An arginine on a loop of the bacterial protein PhnA, just ahead of a glycine, is the landmark of the site this nanobody faces. Nearby strands carry a mix of hydrophobic and charged side chains.

The target, alkylphosphonate utilization operon protein PhnA: MNKEPKCPKCGMENTYFDSSTDLYVCPDCSHEFSTEAADDEAEDKTPRDSNGTELLTGDSVTLIKDLKVRGSSIVLKRGTKVKSIRLTEDHEEVDCKIDGTSFVLKTCFLKK

The starting nanobody: EVQLVESGGGVVQPGGSLRLSCAASGFTLSDYGMYWYRQAAGIERELIASIFSDGSAHYVKSVKGRFTISRDNSENTMYLQMNSLRAEDTGLYYCAKGRRPNRYYPDYEADEFLYWGQGTLVTVSS

Numbering runs sequentially along each chain, without an antibody scheme, which makes the landmark target Arg70. Every structure and binding verdict here is computed rather than measured. Each step alters the baseline, the best design so far.

Does predicted binding go up, down or stay flat after the binder's CDR3 replacements Tyr104→Leu and Tyr108→Phe? Far up, and both enter the baseline. Leu104 keeps the tyrosine's contacts with target Val69, Thr101 and Phe103. Phe108 gives up target Phe109 and a hydrogen bond to the Lys106 backbone, but lies against Glu93, Val104 and Lys106 and bonds to Arg70 through its own backbone. That reseating may explain the gain, though neither replacement is tested alone.

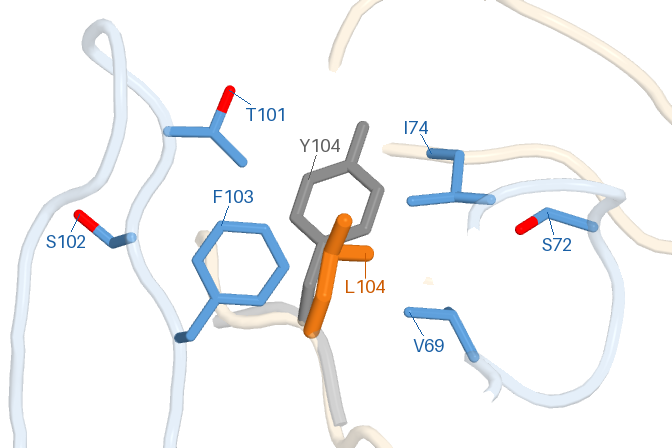
Tyr104→Leu near target Val69, Thr101 and Phe103, with the old side chain gray, the new one orange and target residues blue. Dashes in these pictures mark polar contacts in a single prediction; the text counts only contacts that most of the models share.

Is Tyr35→Leu in CDR1 good or bad for modelled binding? Very bad. The tyrosine only grazes target Arg70, yet with leucine, which makes no steady contact, the pose shifts. Binder Ser50 loses its hydrogen bond to target Gly71, and binder Phe52 leaves that loop, so the tyrosine may brace these neighbors.

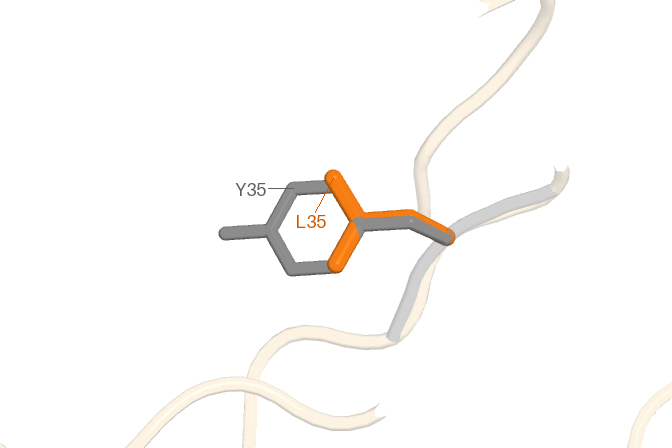
Tyr35→Leu, with the old binder laid onto the new pose.

Is Phe52→Arg in CDR2, with Leu104→Ile, a predicted improvement or regression? A large regression, with no reliable pose. In the baseline, Phe52 covers target Gly71 and Ser72, while Leu104 pairs its backbone with target Ser102 and Val104. Losing the flat ring or branching the side chain nearer that pairing could be responsible.

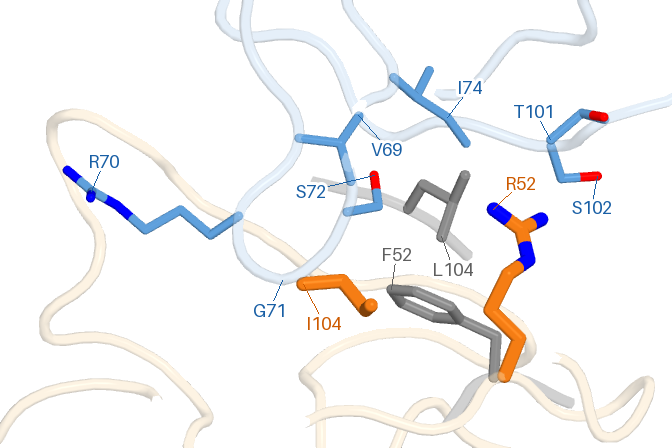
Phe52→Arg and Leu104→Ile laid onto the earlier pose, near target Val69, Gly71 and Ser102.

What are Ser50→Gln in CDR2 and Pro106→His in CDR3 expected to do to binding? They weaken it greatly, leaving the binder's placement uncertain. Ser50 hydrogen-bonds to the backbone of target Gly71, and Pro106 nestles among target Leu67, Val69, Leu76, Phe103 and Leu105. Either spot may lack room for a larger polar group.

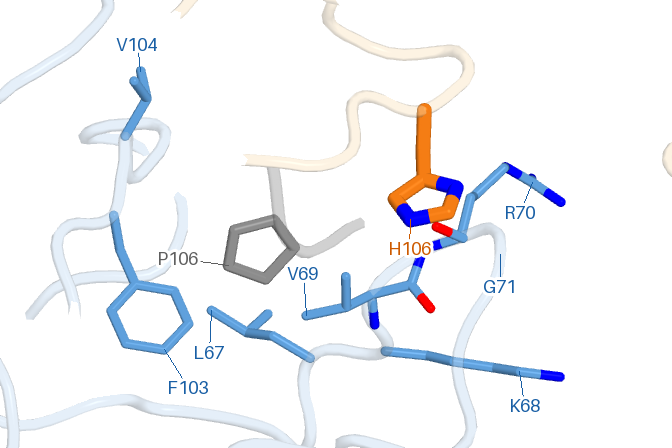
Pro106→His laid onto the earlier pose, near target Leu67, Val69 and Phe103.

What is the computed verdict on Arg103→Tyr with Tyr105→Ala in CDR3? Strongly unfavorable, and no convincing complex forms. The pair removes binder Arg103's salt bridge to target Asp95 and the ring that binder Tyr105 rests on target Val104. Either loss could matter.

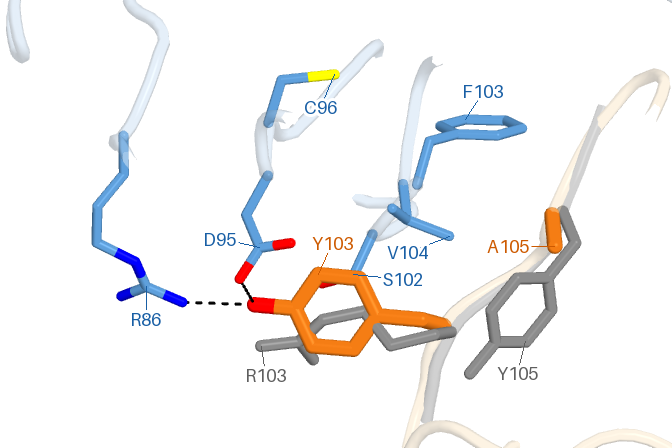
Arg103→Tyr and Tyr105→Ala near target Asp95 and Val104.

How do Pro106→Gly and Asp107→Gln in CDR3 look for predicted binding? Very poor, with no trustworthy pose. Glycine has no side chain to fill the proline's hydrophobic niche, and glutamine lacks the charge that pairs binder Asp107 with target Lys65. Added loop flexibility may contribute too.

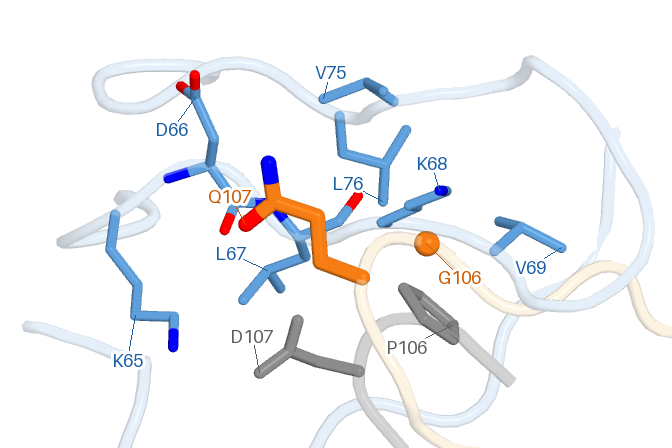
Pro106→Gly and Asp107→Gln laid onto the earlier pose, near target Lys65, Leu67 and Leu76.

Up, down or flat: where does modelled binding go with Phe52→Arg and, in CDR3, Glu112→Asp? Far down, and the docking is uncertain. The shorter aspartate may not reach target Lys106, the glutamate's salt-bridge partner. Arginine at binder position 52 has now accompanied two large drops, which casts suspicion on it without isolating it.

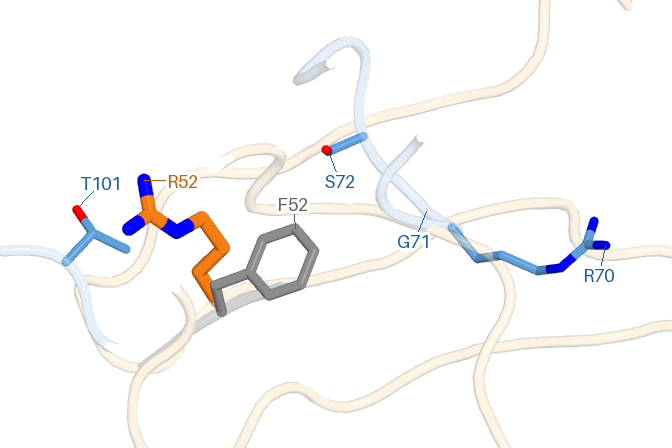
Phe52→Arg laid onto the earlier pose, near target Arg70, Gly71 and Ser72.

Are Leu104→Arg and Phe108→Leu together good or bad for predicted binding? Very bad, with no dependable complex to inspect. Leucine may cover target Glu93, Val104 and Lys106 less well than the phenyl ring does. This step cannot separate that from the effect of arginine beside target Val69 and Phe103.

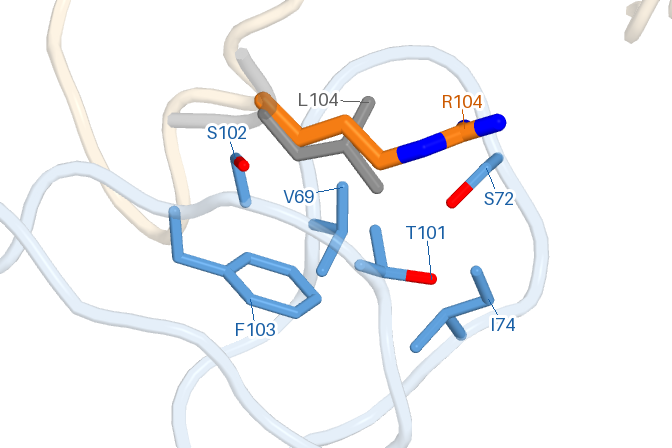
Leu104→Arg near target Val69, Thr101 and Phe103.

Does Tyr105→Trp improve on the baseline or fall behind it? It falls far behind in predicted binding and yields no credible pose. The tyrosine lies on target Val104, and the bulkier double ring perhaps cannot fit there without displacing CDR3.

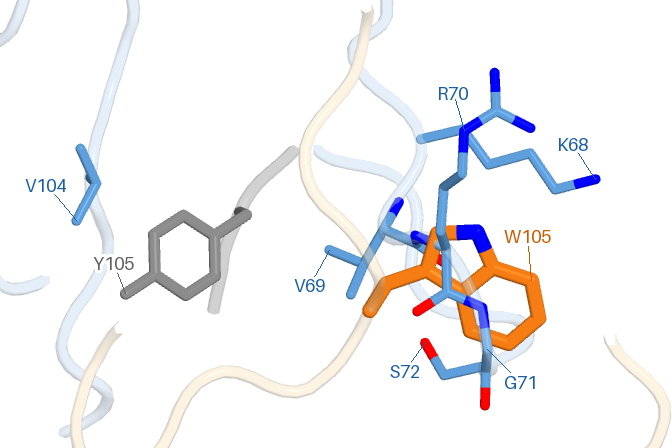
Tyr105→Trp laid onto the earlier pose, near target Arg70 and Val104.

What does Phe113→Tyr in CDR3 do to modelled binding? It strengthens it, and Tyr113 joins the baseline. Phenylalanine rests against target Arg70, whereas tyrosine only brushes it here, so the contacts do not explain why the added hydroxyl helps.

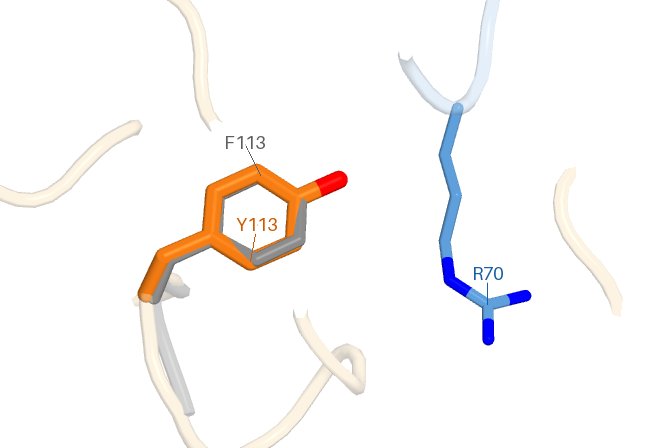
Phe113→Tyr beside target Arg70.

What is the verdict on Arg100→Tyr with Phe108→Ile, both in CDR3? Unfavorable: predicted binding is much weaker. Tyr100 hydrogen-bonds to target Glu93 and touches Val104, but forfeits the arginine's salt bridge to Asp95. Ile108 retains only target Lys106, and binder Asp107 loses hydrogen bonds to target Lys68 and Lys106. Lost charge and thinner packing are both plausible causes.

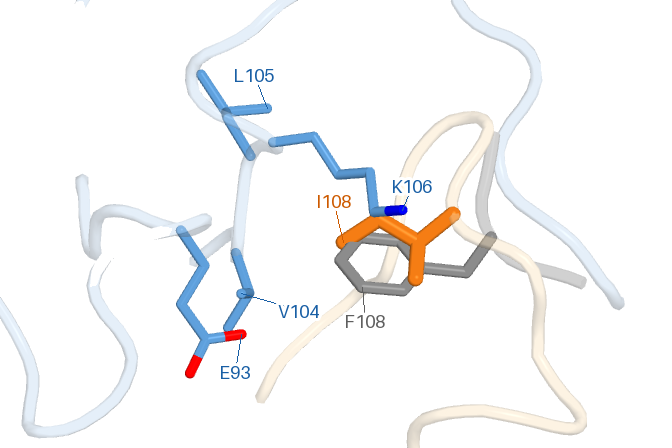
Phe108→Ile near target Glu93, Val104 and Lys106.

How does Arg99→Lys in CDR3 look? Poor, as computed binding deteriorates. The charge is preserved, yet the salt bridge to target Glu93 disappears and lysine finds no steady partner. Binder Asp107 also loses a hydrogen bond to target Lys68. Arginine's longer reach and forked tip probably matter here.

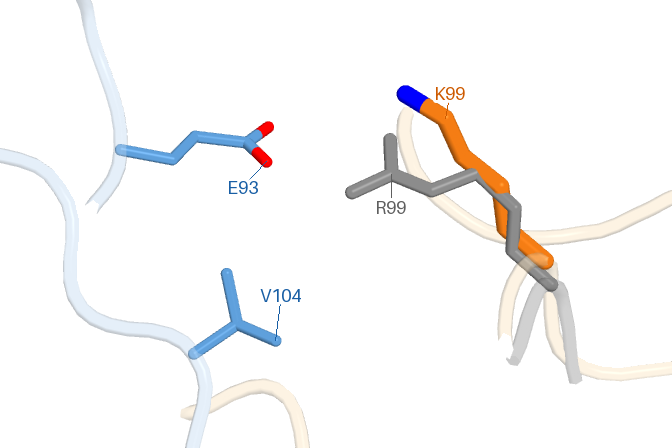
Arg99→Lys near target Glu93 and Val104.

Is predicted binding up, down or flat after His58→Gln in CDR2? Down. Both side chains touch target Gly71 and Ser72, so the contacts offer no clear reason, though a rigid ring may sit better against this loop.

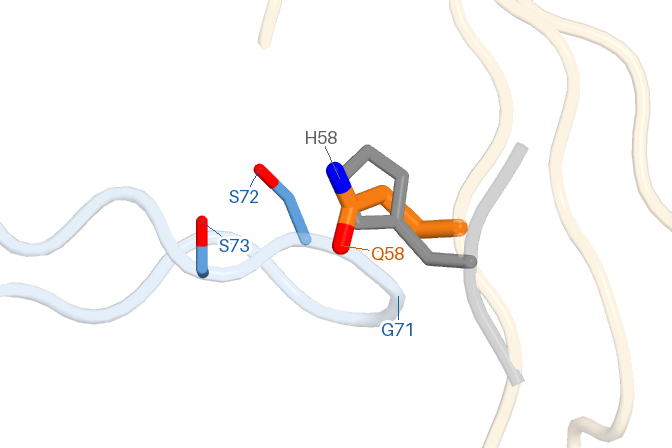
His58→Gln near target Gly71, Ser72 and Ser73.

Good or bad for modelled binding: Leu104→Tyr with Phe108→Tyr? Very bad, mirroring the first step. Binder position 104 keeps its partners, while Tyr108 returns to target Lys106 and Phe109, abandoning Arg70, Glu93 and Val104. Binder Pro106 also loses target Val69 and Leu76, suggesting a less snugly seated loop.

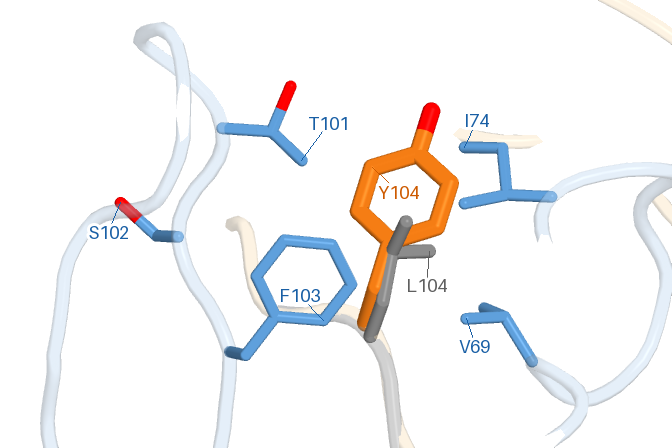
Leu104→Tyr near target Val69, Thr101 and Phe103.

Is Phe108→Lys an improvement or a regression? A large predicted regression, with no settled placement on the target. A flexible, charged chain replaces the ring lying across target Glu93, Val104 and Lys106. Because this replacement comes alone, it suggests that the ring's packing is worth more than a possible salt bridge to Glu93.

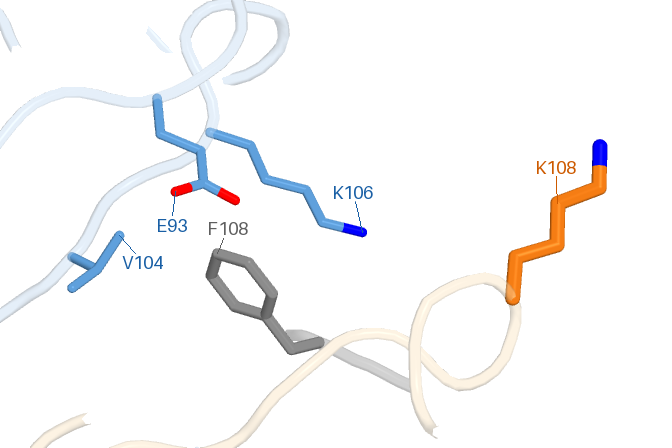
Phe108→Lys laid onto the earlier pose, near target Glu93, Val104 and Lys106.

What do Leu104→Arg and Pro106→Val do to predicted binding? They strengthen it, and both pass into the baseline. Arg104 keeps leucine's contacts, presumably through its hydrocarbon stem. Val106 holds most of the hydrophobic niche and adds a backbone hydrogen bond with target Val104, plausibly using the amide hydrogen that proline lacks. Binder Arg100 gains a salt bridge to target Glu93, and binder Tyr105 a backbone bond with target Arg70. The credit belongs to the pair.

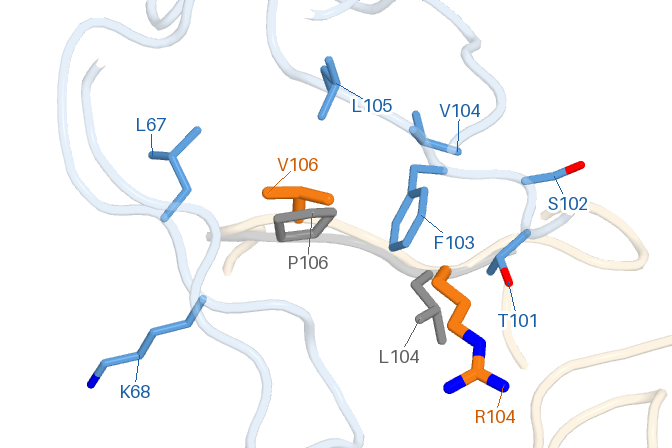
Leu104→Arg and Pro106→Val near target Leu67, Phe103 and Val104.

What is the computed verdict on Arg103→Lys? Indifferent, with no real change, so the baseline keeps arginine. Lysine preserves both the salt bridge to target Asp95 and the contact with target Val104. Unlike binder position 99, this one seems content with either positive side chain.

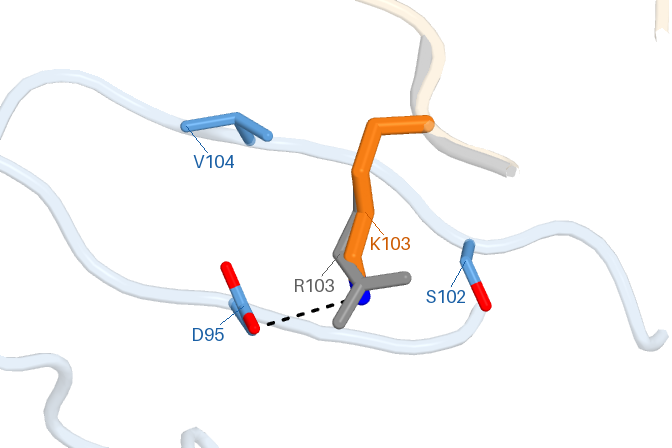
Arg103→Lys near target Asp95, Ser102 and Val104.

How do His58→Asp and Val106→Pro look for modelled binding? Poor: it weakens, and the pose shifts. Asp58 bonds to the backbone of target Ser73 but leaves Gly71. Proline loses the backbone bond with target Val104, and the bonds recently gained by binder Arg100 and Tyr105 vanish. This fits a benefit from valine, although the aspartate may share the blame.

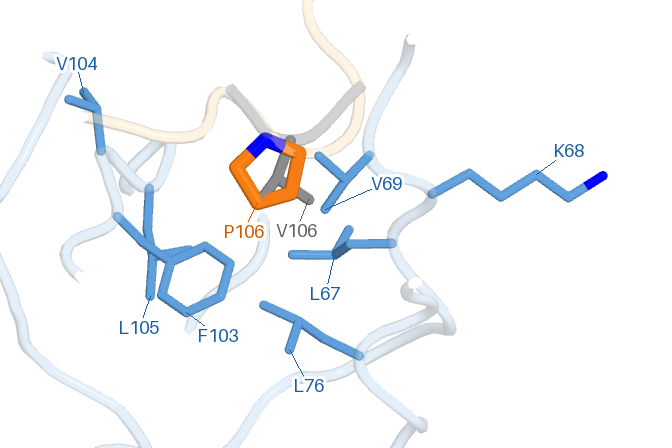
Val106→Pro near target Leu67, Phe103 and Val104, with the old binder laid onto the new pose.

The best design of the series, predicted to bind far better than the start, carries Tyr104→Arg, Pro106→Val, Tyr108→Phe and Phe113→Tyr.

Its sequence: EVQLVESGGGVVQPGGSLRLSCAASGFTLSDYGMYWYRQAAGIERELIASIFSDGSAHYVKSVKGRFTISRDNSENTMYLQMNSLRAEDTGLYYCAKGRRPNRRYVDFEADEYLYWGQGTLVTVSS

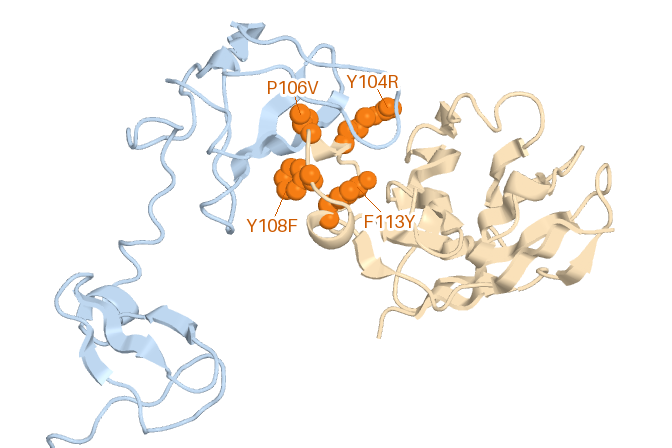
The whole final complex, with the target pale blue, the binder pale orange and the side chains that differ from the start as orange spheres.

The predictions favor a binder whose CDR3 pairs its backbone with the target strand at Ser102 and Val104 and with the target loop at Lys68 and Arg70. In the binder, that goes with arginine or leucine at 104, tyrosine at 105 and 113, a compact hydrophobic residue such as valine at 106, and phenylalanine at 108. Complementary charges surround this core: binder Arg99, Arg100 and either arginine or lysine at 103 meet target Glu93 and Asp95, while binder Asp107 and Glu112 meet target Lys65, Arg70 and Lys106. Binder Tyr35, Ser50, Phe52 and His58 cradle target Gly71 with three rings and a small hydrogen-bonding side chain.

The clearest things to avoid in the binder, each tested alone, are leucine at 35, glutamine at 58, lysine at 99, tryptophan at 105 and lysine at 108. The predictions also lean against arginine at 52, glycine or histidine at 106, and tyrosine, leucine or isoleucine at 108, though that evidence comes only from paired replacements.